The target is a DUF3168 domain-containing protein from Sphingomonadaceae. The site is a largely hydrophobic surface, formed by a helical face and nearby strands and loops, that also includes a few charged residues.

Target sequence: MMFADVAAEIALAFSGAGLGAYFDAEARWPGQPVTDDGGSIVTPGTPIVLPCSVQVDAVTEAMRGDADYRDRDVRLLVLRSTLGGDLDTDAVVQVLAGPHEGAWSLQSVSGDPMGVYWECRGRRA

Starting 64-residue minibinder: QRKKRRITADSYADAFITAVKEYGEDFDKSNPDHKLELELPKLGLLVTLYRDKNGKLIVEVEKL

At the outset, binder helix 1 sets F16 among target A7, I10, A11, F14, Y22 and L79, flanked by nonpolar contacts from binder Y12, I17, A19 and V20. Binder S11 and the backbone of binder A13 hydrogen-bond to target D57, while binder D14 pairs with target R75. Binder strands 3 and 4 cover the target's helical face and its loop residue L19, with binder R51 forming a salt bridge to target E9. All structures and binding effects described here are predicted by computation rather than measured. Mutations always refer to the binder, and the starting design serves as the first lead.

In round 1, Y12→M/F16→Y/I17→R/V47→S is computed to be highly unfavorable. Binder Y12 and V47 ordinarily touch target L19, and binder I17 rests on target L77 and Y117. The variant cannot be placed reliably, so its contacts are unknown. Adding polarity at several nonpolar contacts is a plausible cause, but no single mutation can be blamed.

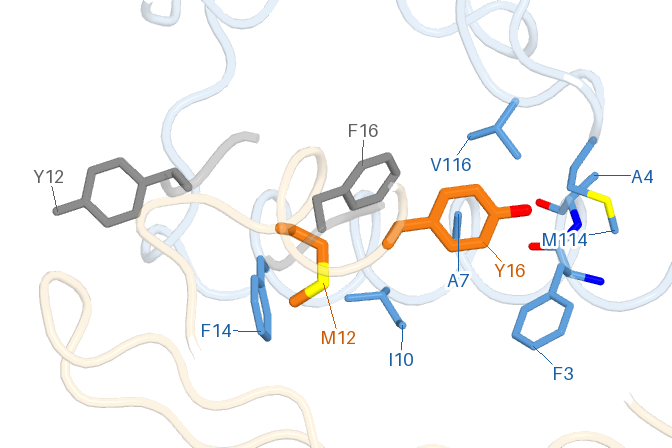
F16→Y and Y12→M near target A7, I10 and F14, with old side chains in gray, new ones in orange and target residues in blue. Each close-up shows one of several predicted models, with close polar atoms joined by dashes; some don't hold up in repeat predictions, and the text doesn't count them.

Round 2 introduces A15→L/Y23→M, and the modelled interface improves greatly. On helix 1, binder A15 only grazes target F14, whereas leucine reaches both F14 and L19 of the target. Binder M23 settles against target I10, where tyrosine had only skimmed V6 and I10. Better hydrophobic filling probably outweighs the contacts lost from binder F16 to target F14 and from binder V59 to target A13. The mutations share the credit, and this variant becomes the current lead.

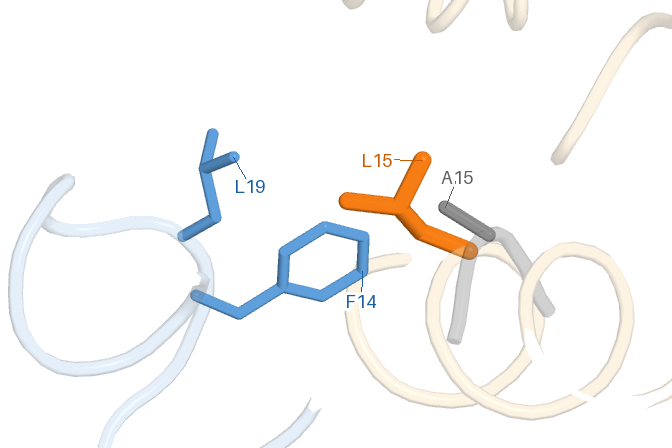
A15→L beside target F14 and L19.

With E25→I/F27→I, the round 3 variant is predicted to bind more weakly than the current lead. Binder E25 in helix 1 lies against target F3, which isoleucine scarcely reaches. Loop position 27 has no stable target contact with either side chain. Looser packing at target F3 may explain the decline, even though binder F16 regains target F14.

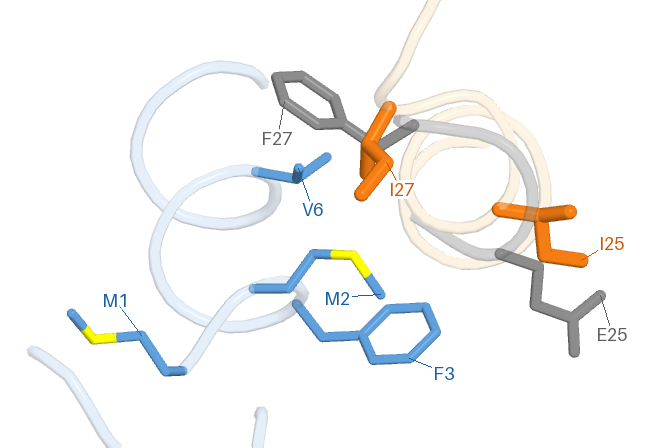
E25→I and F27→I with target M1, M2, F3 and V6.

The predicted effect of Y12→E/A19→S/V20→E/E25→F in round 4 is strongly negative. In the current lead, binder A19 meets target I10 and F14, and binder V20 meets target A7, M114 and V116. No dependable arrangement emerges for the variant. Carboxylates at positions 12 and 20 would probably be costly to strip of water against such nonpolar partners.

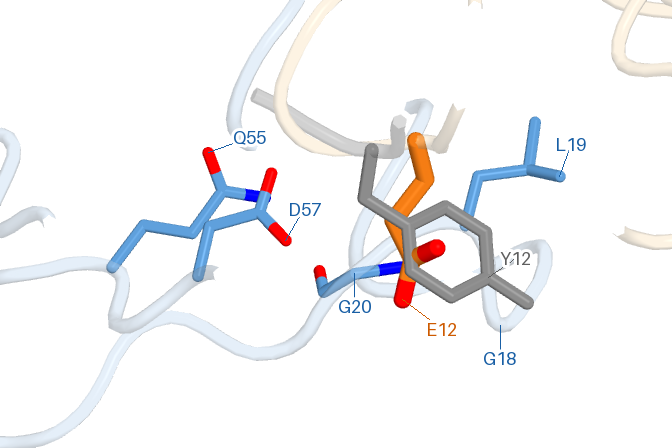
Y12→E near target L19, G20 and D57, with the variant overlaid on the earlier design's pose.

Round 5 tests K29→A/L45→K, which is superior by the score and becomes the current lead. Binder loop position 29 makes no lasting target contact before or after. On strand 3, L45 brushes target L19, and its lysine replacement brushes target G18 and L19. The backbone of binder A13 gains a hydrogen bond to target Q55, but the mutated residues' own contacts do not explain the gain.

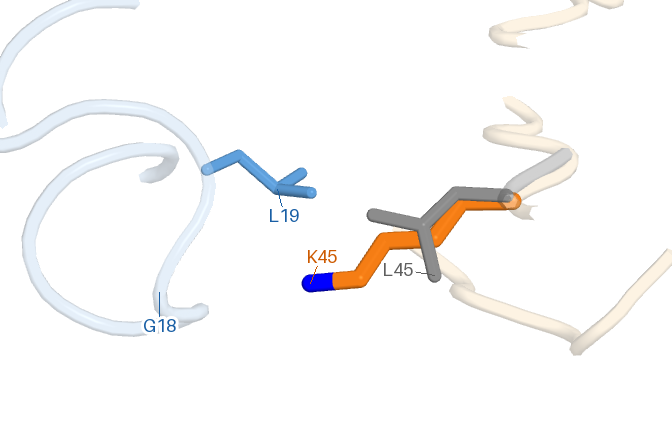
L45→K next to target G18 and L19.

On introducing Y12→W/G55→Q/V59→L/V61→P in round 6, the modelled interface deteriorates sharply. In the current lead, binder Y12 touches target L19 and G20 and makes a backbone hydrogen bond with D57, while binder V59 and V61 cover target F14 and L19, respectively. The variant's placement is uncertain. Proline may disrupt strand 4 by removing a backbone amide hydrogen, and the larger side chains may crowd the interface.

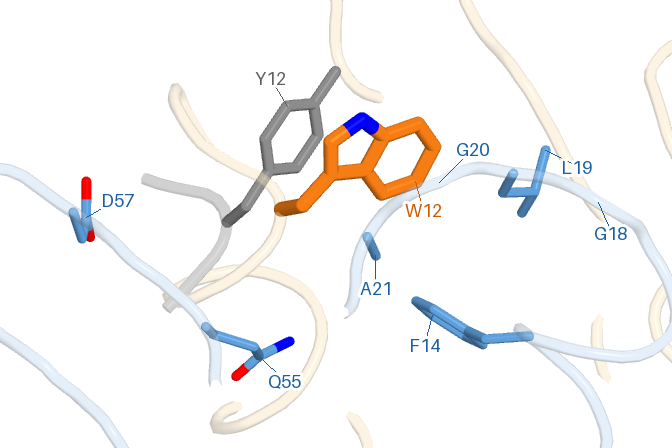
Y12→W with target F14, L19, G20, Q55 and D57.

The round 7 pair, A13→P/I17→R, is predicted to bind much more weakly. Proline still touches target Q55, D57 and L77, but the backbone hydrogen bonds from binder positions 12 and 13 disappear, consistent with proline's inability to donate one. Binder R17 keeps contact with target Y117, gives up L77 and brings its positive charge near target R75. Lost hydrogen bonding and charge repulsion probably both contribute.

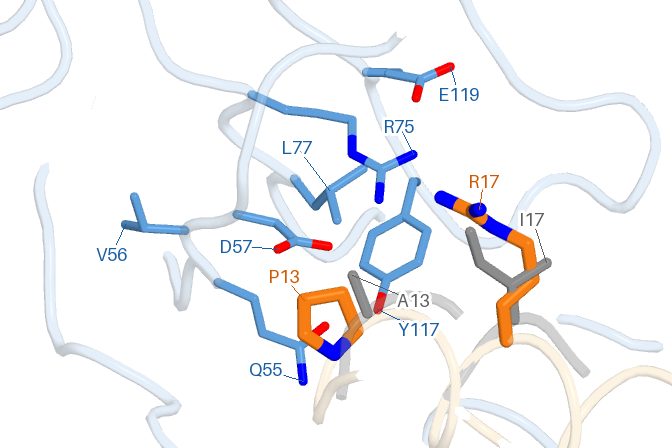
A13→P and I17→R among target Q55, D57, R75, L77 and Y117.

In round 8, A19→D/V61→I is far inferior by the score. Binder A19 normally faces target I10 and F14, and binder V61 contacts target L19. The variant has no trustworthy bound geometry. Burying aspartate against hydrocarbon seems a likelier problem than the modest enlargement of valine, although the two mutations are not separated.

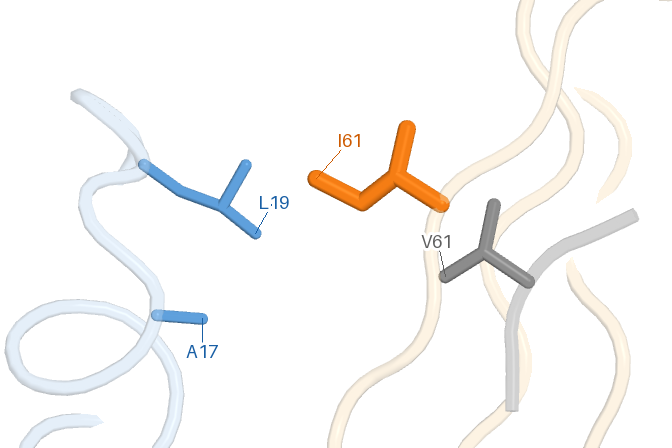
V61→I alongside target A17 and L19.

Round 9 combines Y12→N/I17→V/R51→L/L57→R, with a large negative predicted effect. The first two mutations shrink helix side chains that cover target L19 and L77, respectively. The others remove the arginine that pairs with target E9 and put a charge where binder L57 meets target E9 and I10. Reduced nonpolar coverage may matter, but the model is too uncertain to assign new contacts.

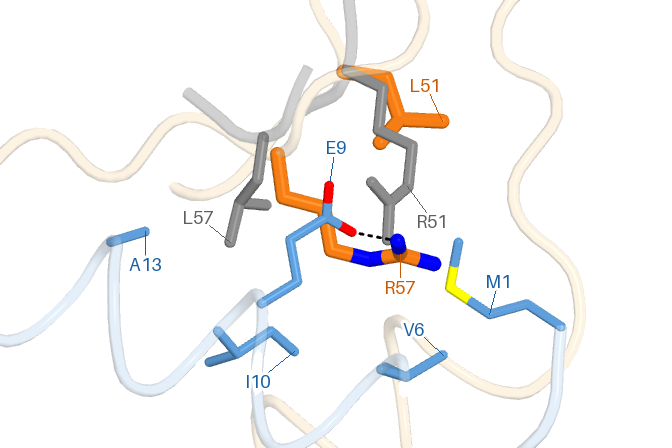
L57→R and R51→L near target V6, E9, I10 and A13.

For F16→Y/E25→L/R51→L/L57→R in round 10, the result is computed to be very unfavorable. Binder Y16 hydrogen-bonds to the backbone of target A7 and trades target Y22 for F14, while position 25 shifts from target F3 to M114. The salt bridge to target E9 passes from binder position 51 to R57. Meanwhile, binder Y12 and A13 lose their backbone hydrogen bonds at the target Q55 and D57 patch, suggesting that the new polar contacts do not compensate for a less well seated helix.

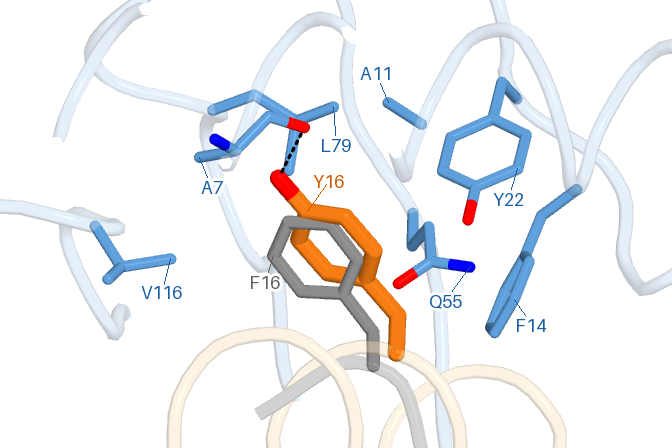
F16→Y surrounded by target A7, A11, F14, Y22, L79 and V116.

Round 11 makes A13→P/F16→H/A19→W/L57→R, and the modelled interface deteriorates severely. The new contacts cannot be established. Judging from the current lead, proline would remove a donor facing target Q55 and D57, histidine would bring polarity into the pocket around binder F16, and tryptophan would need far more room against target I10 and F14.

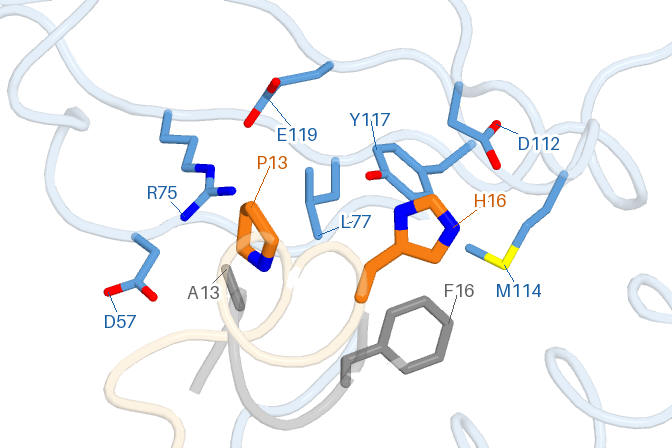
F16→H and A13→P with target D57, R75, L77 and Y117, the variant superimposed on the earlier design's pose.

Carrying I17→L/A19→L, the round 12 variant is predicted to bind far more weakly. Both helix positions stay hydrophobic, yet no convincing complex results. Leucine branches differently from isoleucine and may fit target L77 and Y117 less well, while the added bulk at position 19 may crowd target I10 and F14. Side-chain shape appears to matter alongside hydrophobicity.

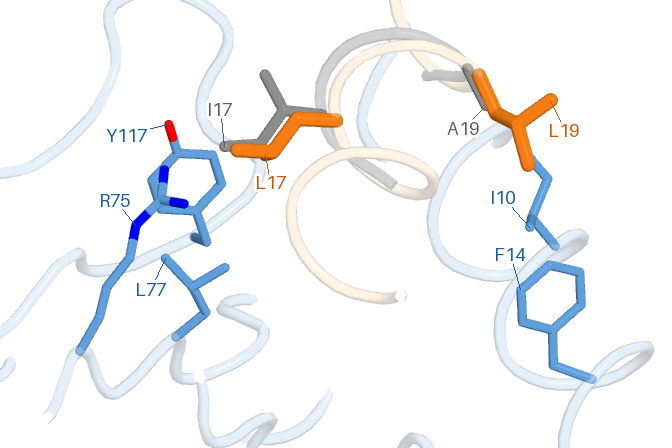
I17→L and A19→L with target I10, F14, R75, L77 and Y117.

In round 13, K21→E/L57→A proves greatly inferior by the score. Binder position 21 still touches target M114. Binder A57 retains target E9 and adds a backbone hydrogen bond to it, but no longer reaches target I10. Some packing is gained elsewhere, including binder V20 against target I10, yet binder Y12 and A13 lose their backbone hydrogen bonds to the target. As in round 10, mutations elsewhere seem to disturb this anchor.

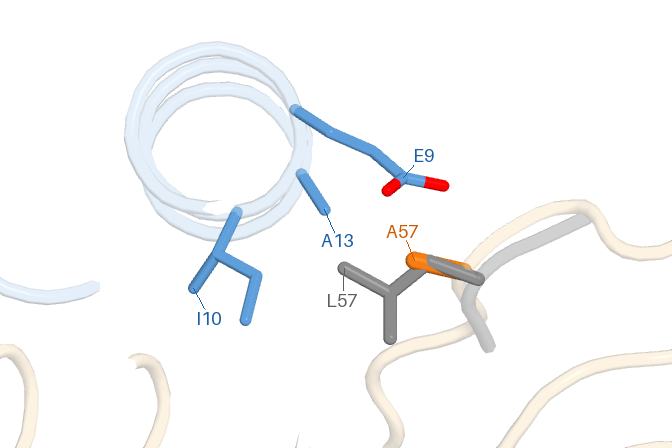
L57→A beside target E9, I10 and A13.

The round 14 set, Y12→V/V20→A/M23→H/L49→I, has a strongly negative predicted effect. In the current lead, these positions contact target L19, V116, I10 and F14, respectively, among other residues. The variant's binding mode is unresolved. Smaller side chains at 12 and 20 and a more polar one at 23 plausibly erode the hydrophobic face.

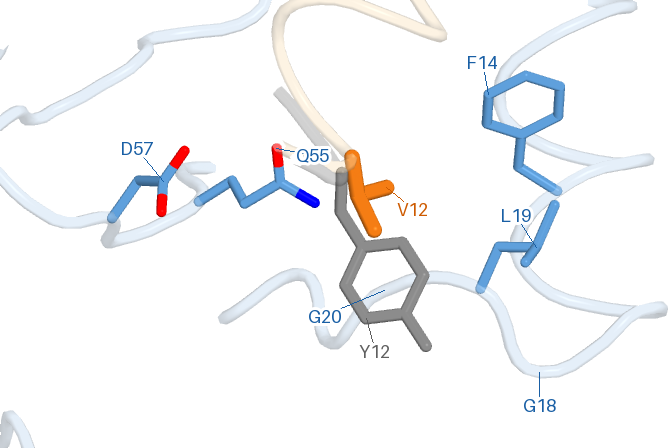
Y12→V near target F14, L19, G20 and D57.

Round 15 applies L15→E/A19→L, which is computed to be highly unfavorable. Glutamate abandons the contacts that binder L15 makes with target F14 and L19, whereas leucine at binder position 19 retains target I10 and F14. Binder I17 gains target M114 and V116, but the backbone hydrogen bonds from binder Y12 to target D57 and binder A13 to target Q55 vanish. Lost packing at 15 is a likely cause, and bulk at 19 may add to it.

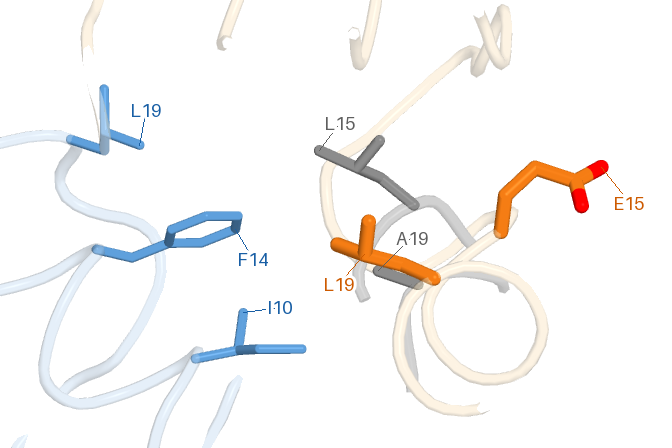
A19→L and L15→E with target I10, F14 and L19.

With I7→F/E22→Q/F27→S/K35→I, the round 16 variant is predicted to bind more tightly and becomes the current lead. These positions lie in strand 1, helix 1, a loop and strand 2, respectively, and none engages the target consistently before or after. The contacts therefore leave the gain unexplained, although an effect on the binder's own fold is possible.

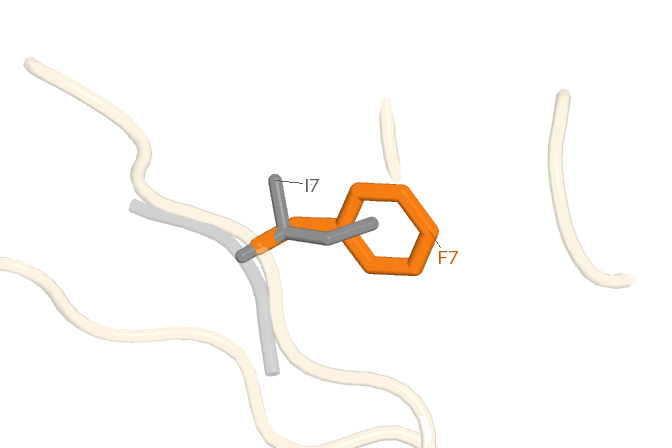
I7→F, with no target residue near enough to be drawn.

The round 16 design is the best overall, retaining the mutations of rounds 2, 5 and 16. It is far superior to the starting design by the score, and its interface is predicted with confidence.

Final sequence: QRKKRRFTADSYADLFITAVKQMGEDSDASNPDHILELELPKLGKLVTLYRDKNGKLIVEVEKL

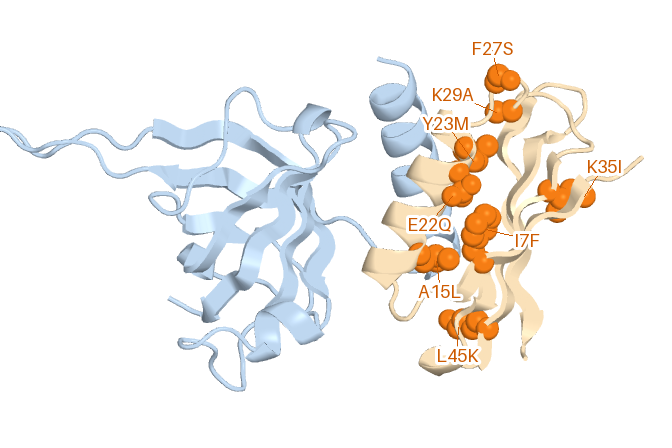
The whole final complex, with the target in pale blue, the binder in pale orange and side chains that differ from the start as orange spheres.

For this target, the predictions favor a binder helix with a closely fitted hydrophobic face. Binder F16 occupies the central pocket, Y12 and L15 cover target L19, I17 meets target L77 and Y117, and a small A19 joins V20 and M23 around target I10. Aliphatic binder residues V47, L49, L57, V59 and V61 extend this coverage from the strands. The favored polar anchors are binder S11 and the backbone at 12 and 13 against the target Q55 and D57 patch, an acidic residue at 14 opposite target R75, and a basic one at 51 opposite target E9.

Because mutations come in groups, individual preferences remain inferences. With that caveat, the predictions argue against charges at binder positions 15, 17, 19 and 20, more polar rings at 16, bulk at 19, proline at 13 or 61, and replacement of Y12. The largest predicted gain accompanies flexible hydrophobic side chains at 15 and 23 that turn glancing contacts into close packing while leaving the polar anchors intact.